The starting design was a 91-residue minibinder directed at GG12239, a protein from the melanogaster group of flies.

Target sequence: MGNAAHVAIIGHWKKSDMLLLNQNIFVQGRKRAKVSHKFHYTQKSDPKVISAVVLTNYDKSTFGAEGSLLEGGPNNIYCSIRLSARNNHDINFNLKIYSNNNVLQ

Starting binder sequence: SSYRSEIEDVFEAGPGDDEQDRALEAIAEANGERLASGGRSEEANRALEEAAARFREFLAREMGLRPESIVVRADDEEPRRVYVYIYLYEN

Here is the predicted structure of the unmutated complex.
């Protein structure tokens, strides 16, 4: 069985963008339980405008976890995402958030 | 920069005899009695509170979390449905 990852890019990533966050997110699945995980990222001092939110899902199952943007993200200085999985399936993602180094006007 | 996580698990009580199954069944039974009484039975309310606390302690052990990070709420319409909210912070 080969390793496959599904990558979703929200926004516009460029090689020159600065990495703001690189976070692995794992939530173990449980029987007869649906898991929803909300992850909230904020910046306090010297916030930079987000250019891209990159989600890598390491679960290759057809019924694996899904990820989506809830609020913020590209063109904002904050980002909230939702990851969800069906009964007895893990959430196993990598989240990268990039900036184009702009500041809010 | 900072981030925080909010986890919601939605459990359904079902057949089985392991610790999770027994804890969820205890909640479902007490919640069923609470709902049947329109929330007026102090015995059912106390039983539900105790069953929810036991499930919270079980989850804390299973997940390696402090019990105060976990909130257990029984559904107000479906006696067998249980919501679990977990709050995690990264400093």
């Amino acid at each position: 069985m080969g390793n496959a990852a599904h990558v979703a890019i929200i926004g516009h990533w460029k090689k020159s963008d600065m990495l703001l966050l690189n976070q692995n997110i794992f939530v173990q699945g449980r029987k007869r339980a649906k898991v929803s995980h909300k992850f909230h990222y904020t910046q306090k001092s010297d916030p930079k405008v987000i250019s891209a939110v990159v989600l890598t899902n390491y679960d290759k199952s057809t019924f694996g976890a899904e990820g989506s943007l809830l609020e913020g993200g590209p063109n904002n200085i904050y980002c909230s995402i939702r990851l969800s999985a069906r009964n007895n399936h893990d959430i196993n993602f990598n989240l990268k958030i990039y900036s184009n180094n702009n500041v809010l006007q | 920069s900072s981030y925080r996580s909010e986890i919601e698990d939605v459990f359904e009580a079902g057949p089985g005899d392991d610790e999770q199954d027994r804890a969820l069944e205890a909640i479902a039974e007490a919640n069923g009695e609470r709902l049947a009484s329109g929330g007026r039975s102090e015995e059912a309310n106390r039983a539900l509170e105790e069953a929810a606390a036991r499930f919270r302690e079980f989850l804390a052990r299973e997940m390696g979390l402090r019990p105060e990070s976990i909130v257990v709420r029984a559904d107000d319409e479906e006696p067998r449905r249980v919501y679990v909210y977990i709050y995690l912070y990264e400093n």

The binder laid its first strand antiparallel to an edge strand of the target, with backbone hydrogen bonds running from binder S2 and target T42 to binder E12 and target R32. Binder Y3, S5, I7 and F11 rested against neighbouring target side chains, while binder D18, D21 and E62 formed salt bridges with a basic target loop, R30–K31–R32.

All structures and binding changes described here were computed, and none was measured. Each variant was made from, and compared with, the best design up to that point, called the parent.

## Variant 1: I7R/E62K

I7R/E62K left predicted affinity about the same. In the binder's first strand, R7 kept the isoleucine's contact with target V27 but lost that with H37. In the second helix, K62 gave up the salt bridge to target R30 and hardly reached it. Neither lost contact appeared essential, and the starting design remained the parent.

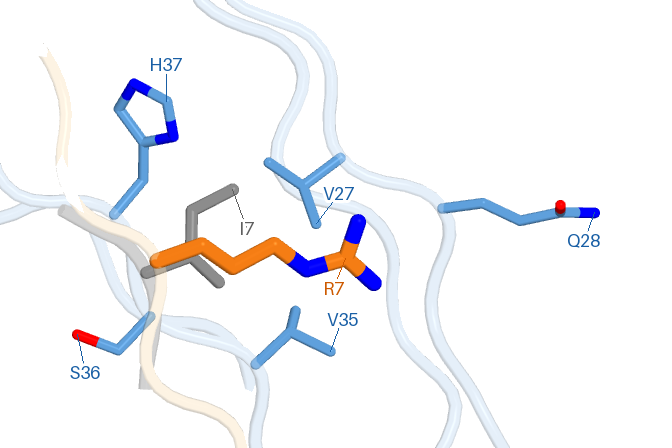
I7R near target V27, V35 and H37, with the old side chain in gray, the new one in orange and target residues in blue. In every panel, a dashed line is a polar contact in that particular model; some don't hold up in repeat predictions, and the text doesn't count them.

## Variant 2: E6I

E6I caused a large predicted loss and was dropped. Binder E6 had paired with the backbone of target K38 and lain against H40. The variant could not be placed reliably, so its contacts offered no explanation, although a glutamate plausibly suits these lysine and histidine neighbours better than a hydrocarbon does.

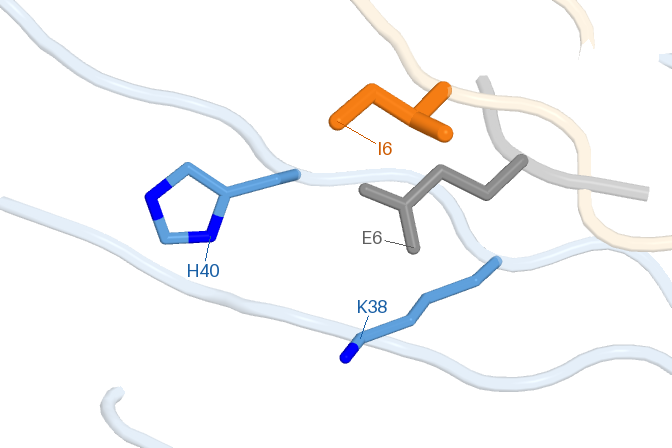
E6I beside target K38 and H40.

## Variant 3: V10E/D18S

With V10E/D18S, predicted affinity decreased. Binder E10 preserved the backbone bond to target K34 without adding a salt bridge. In the loop after the strand, S18 lost the aspartate's salt bridge to target K31, and binder Q20 no longer leaned on that lysine. A looser hold on the basic loop may have been responsible, and the parent was kept.

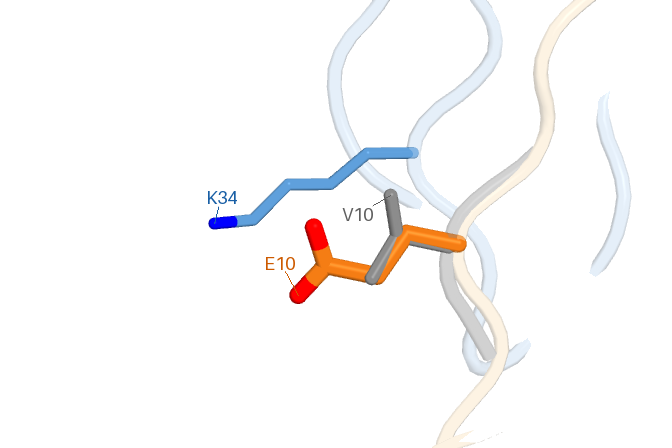
V10E opposite target K34.

## Variant 4: Y3W/S5W

Y3W/S5W was expected to reduce affinity. Binder Y3 had touched target L21, Q23 and F39 and hydrogen-bonded to Q23, whereas W3 reached only F39. W5 spread across target I25, H37, K38, F39 and L83, but lacked the serine's hydrogen bond to H37, and binder I7 lost target V27. The added bulk apparently did not repay the disturbed fit, so neither mutation was retained.

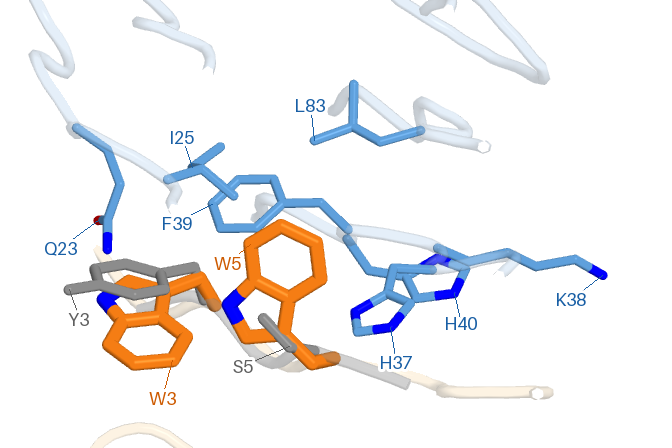
Y3W and S5W among target Q23, I25, H37, F39 and L83.

## Variant 5: V10E/F11Y

V10E/F11Y produced a predicted gain. This time binder E10 lay along target K34 and formed a salt bridge with it. Y11 kept the phenylalanine's contact with target A33 but left R30, whose salt bridge passed from binder E62 to D9. Either mutation could have contributed, and both entered the new parent.

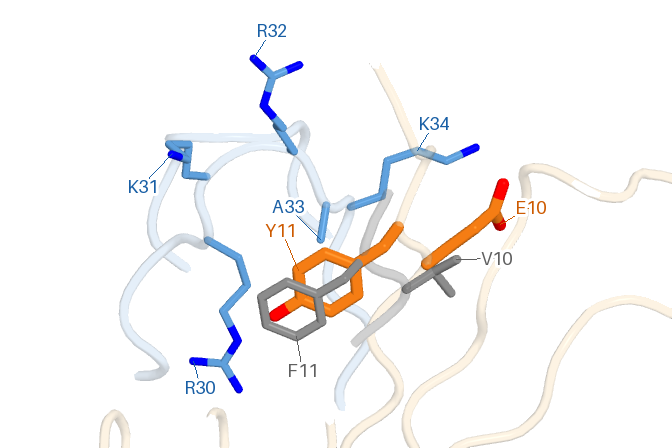
V10E and F11Y beside target R30, A33 and K34.

## Variant 6: E10V

Reversing one of those mutations, E10V, made no appreciable difference to predicted affinity. Valine kept the backbone bond to target K34 but lost the side-chain contact and salt bridge, while binder Y11 picked up target R32. The previous gain therefore seemed to owe more to F11Y than to the charge pair. The parent retained E10.

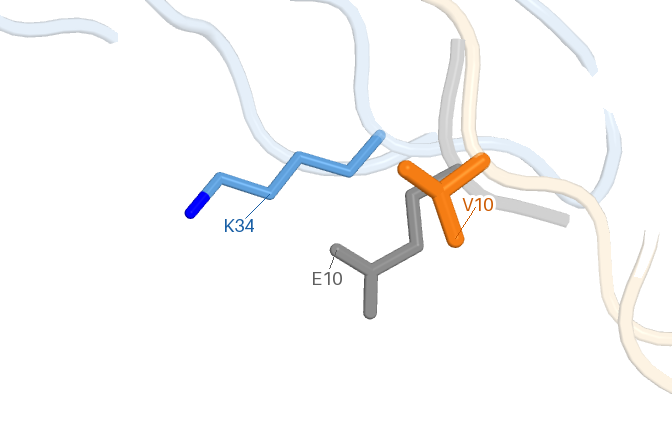
E10V next to target K34.

## Variant 7: E6I

On this parent, E6I decreased predicted affinity. The backbone bond to target K38 survived, and binder D9 lost its close fit against target R30, though binder E8 gained a salt bridge to target R82 and Y11 a hydrogen bond to R30. These mixed shifts did not clearly explain the loss. Removing a negative charge near K38 remained a plausible cause, and E6 stayed.

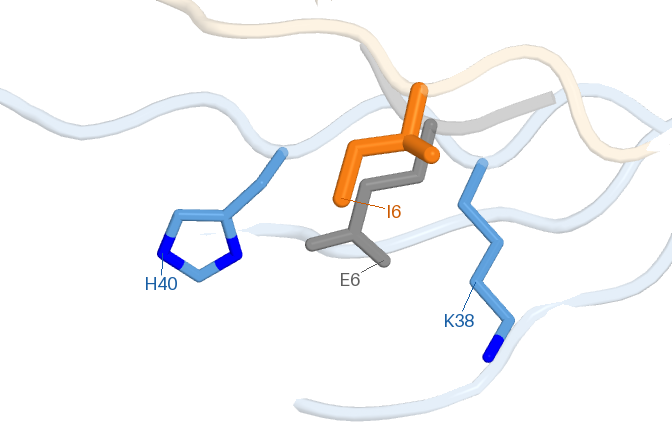
E6I facing target K38 and H40.

## Variant 8: E8F

Predicted affinity was essentially unchanged by E8F. Both glutamate and phenylalanine engaged the target only through backbone pairing with S36. The ring found no partner, suggesting that this side chain had little part in recognition, and it was not carried forward.

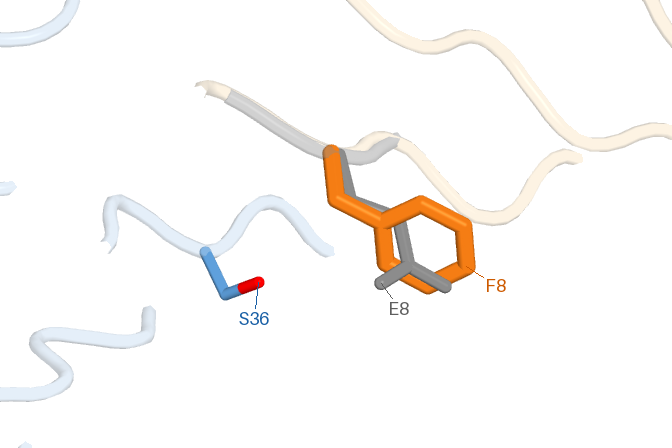
E8F across from target S36.

## Variant 9: S1Q/Q20R

S1Q/Q20R was expected to reduce affinity sharply. At the binder's N terminus, Q1 still hydrogen-bonded to target Y41 but no longer rested against it. In the first helix, R20 kept the bond to the backbone of target K31 while bringing a positive charge close to K31 and R32. Repulsion was a likely contributor, though the mutations were not separated. Both were discarded.

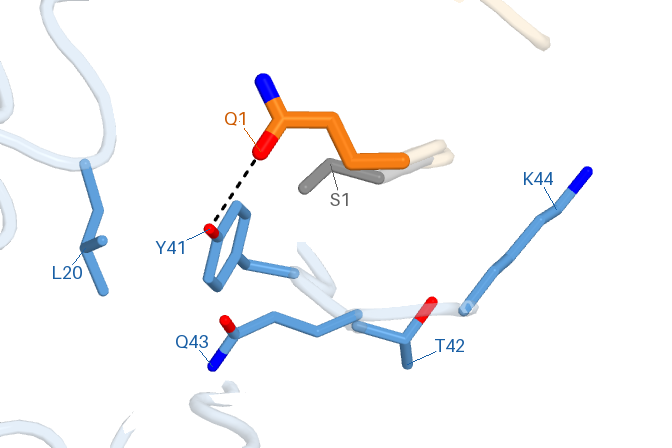
S1Q near target Y41, T42 and Q43.

## Variant 10: D9H

D9H gave a large predicted gain. Binder D9 had touched and formed a salt bridge with target R30; histidine gave up the bridge but lay against both R30 and V35. Binder Y11 and Q20 acquired hydrogen bonds to R30, while binder M63 lost contact with it.

A flat, largely neutral ring may fit between an arginine and a valine better than a carboxylate, which is costly to strip of water. Reaching V35 was probably not sufficient by itself, since D9 had done so in earlier variants without benefit. The parent now carried D9H/V10E/F11Y.

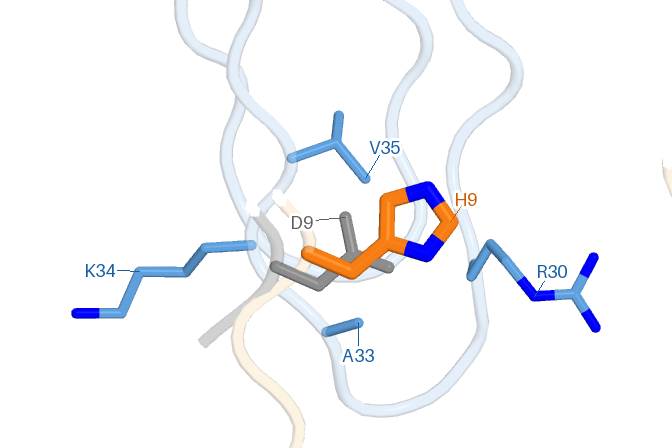
D9H with target R30, A33, K34 and V35.

## Variant 11: S5N/E10A

A large predicted loss followed S5N/E10A. Binder N5 touched and hydrogen-bonded to target H37 as serine had, and A10 kept the backbone bond to target K34, so the contacts did not account for the result. Asparagine and alanine generally favor strands less than the best strand formers do, which may have mattered here. The parent stood.

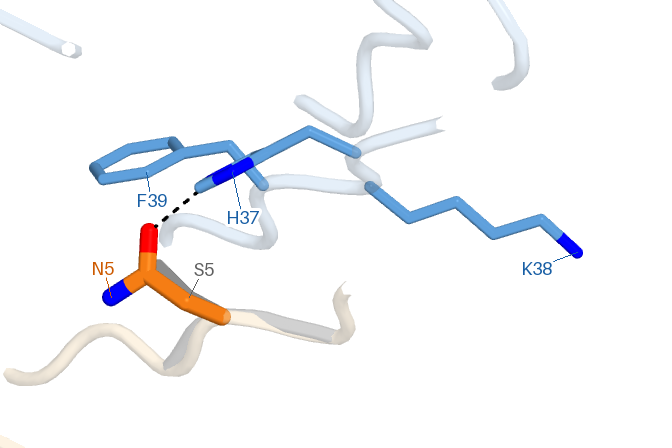
S5N beside target H37, K38 and F39.

## Variant 12: H9P/D18P

H9P/D18P lowered predicted affinity steeply and was set aside. No dependable binding arrangement emerged. The mutations removed both the ring that met target R30 and V35 and an acid that paired with K31. Proline also lacks a backbone NH and restricts the chain's geometry, so at binder position 9 it may have distorted the pairing strand.

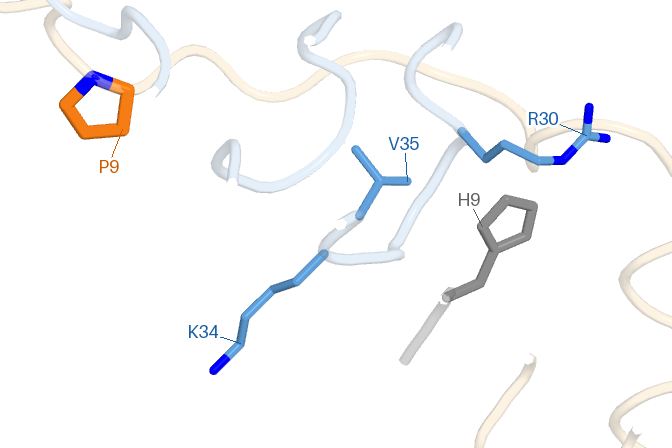
H9P, with the variant laid onto the parent's pose, near target R30, K34 and V35.

## Variant 13: E10V

E10V was neutral for predicted affinity in the H9 parent. Here glutamate and valine alike made only the backbone bond to target K34, reinforcing the view that binder position 10 did not need a charge. The parent was unchanged.

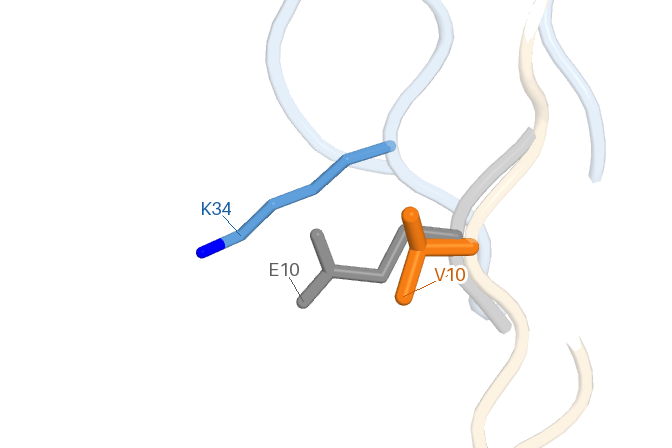
E10V alongside target K34.

## Variant 14: E6W/D18E

For E6W/D18E, predicted affinity fell markedly. Binder W6 kept its backbone bond and covered target K38 and H40, but E18, despite conserving the charge, lost the salt bridge to target K31. Contacts also disappeared along the strand, between binder S1 and target Y41, binder I7 and target H37, and binder E12 and target R32. The pairing seemed to fray at both ends, and neither mutation was kept.

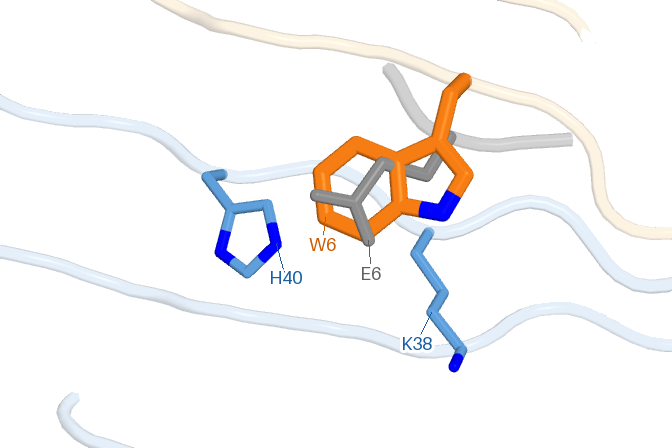
E6W against target K38 and H40.

## Variant 15: E8Y/Y11E

E8Y/Y11E brought a large predicted loss and was not adopted. The complex could not be modelled with certainty. In the parent, binder E8 had paired with the backbone of target S36, and Y11 had covered target R30 and A33 and hydrogen-bonded to R30. Because position 8 had tolerated phenylalanine, losing the ring at 11 was the likelier cause, though this was not tested alone.

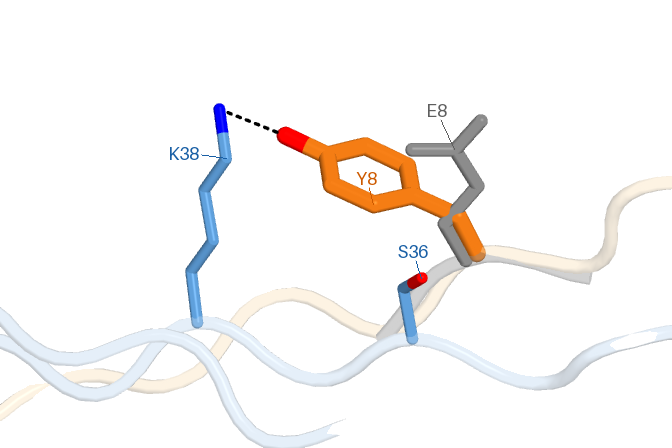
E8Y near target S36 and K38.

## Variant 16: E8N/F58L

E8N/F58L had little effect on predicted affinity. Binder N8 maintained the backbone bond to target S36. In the second helix, F58 had only grazed target R30, and L58 made no lasting contact. Both side chains appeared peripheral, and the parent was retained.

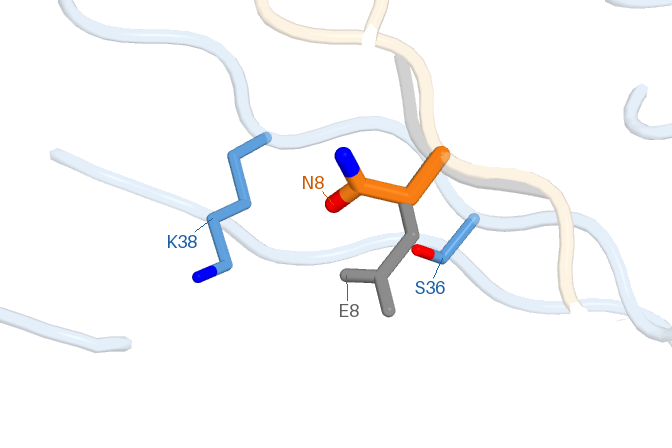
E8N opposite target S36 and K38.

## Variant 17: E10V/Y11F

E10V/Y11F increased predicted affinity and became the parent. Binder V10 added side-chain contact with target K34, while F11 stayed against target R30 and A33 without the tyrosine's hydrogen bond. Binder Q20 settled against target K31, and H9 lost contact with R30. Since E10V alone had been neutral, Y11F probably mattered more, perhaps only in combination. The preferred ring at position 11 thus seemed to depend on its neighbours.

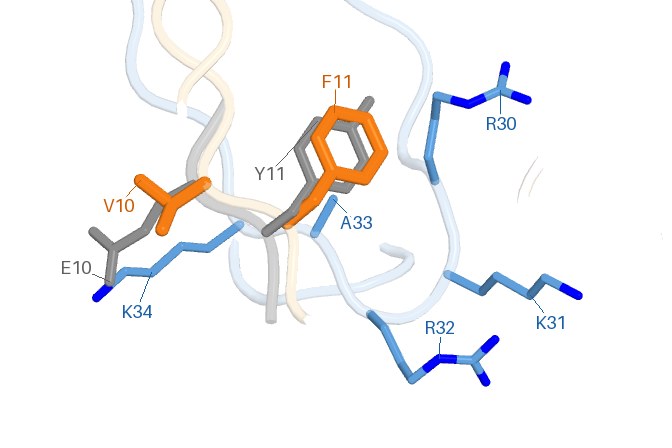
E10V and Y11F beside target R30, A33 and K34.

## The final design

The last variant was the best overall. With positions 10 and 11 restored, it differed from the start only by D9H, which was enough for a large predicted gain and gave a confidently modelled interface.

Final binder sequence: SSYRSEIEHVFEAGPGDDEQDRALEAIAEANGERLASGGRSEEANRALEEAAARFREFLAREMGLRPESIVVRADDEEPRRVYVYIYLYEN

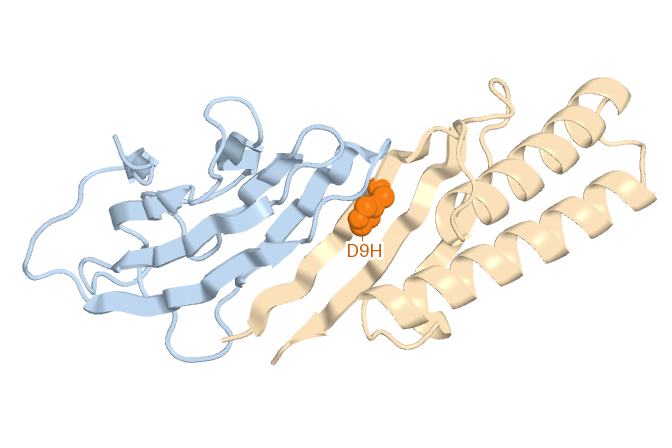
The final complex, with the target in pale blue, the binder in pale orange and the side chain that differs from the start as orange spheres.

## What the target wants

The predictions favored an unbroken binder strand, from position 2 to 12, paired with the target backbone from T42 to R32. Along it they favored histidine at 9 against target V35, and an aromatic ring at 11 over R30 and A33, preferably phenylalanine alongside H9 and V10. They also supported keeping tyrosine at 3 against target L21, Q23 and F39, a small serine at 5 beside H37, and glutamate at 6 near K38 and H40. For the basic target loop, the best model kept binder D18 and D21 as acidic partners and a neutral Q20.

Binder position 8 was permissive, position 10 accepted valine or glutamate, and changes at 7, 58 and 62 were tolerated in the pairs tried. The predictions argued most directly against isoleucine at 6. On the weaker evidence of paired mutations, they also disfavored tryptophans at 3, 5 and 6, proline in the strand, glutamate at 11, replacing D18, and a positive charge at 20 facing target K31 and R32.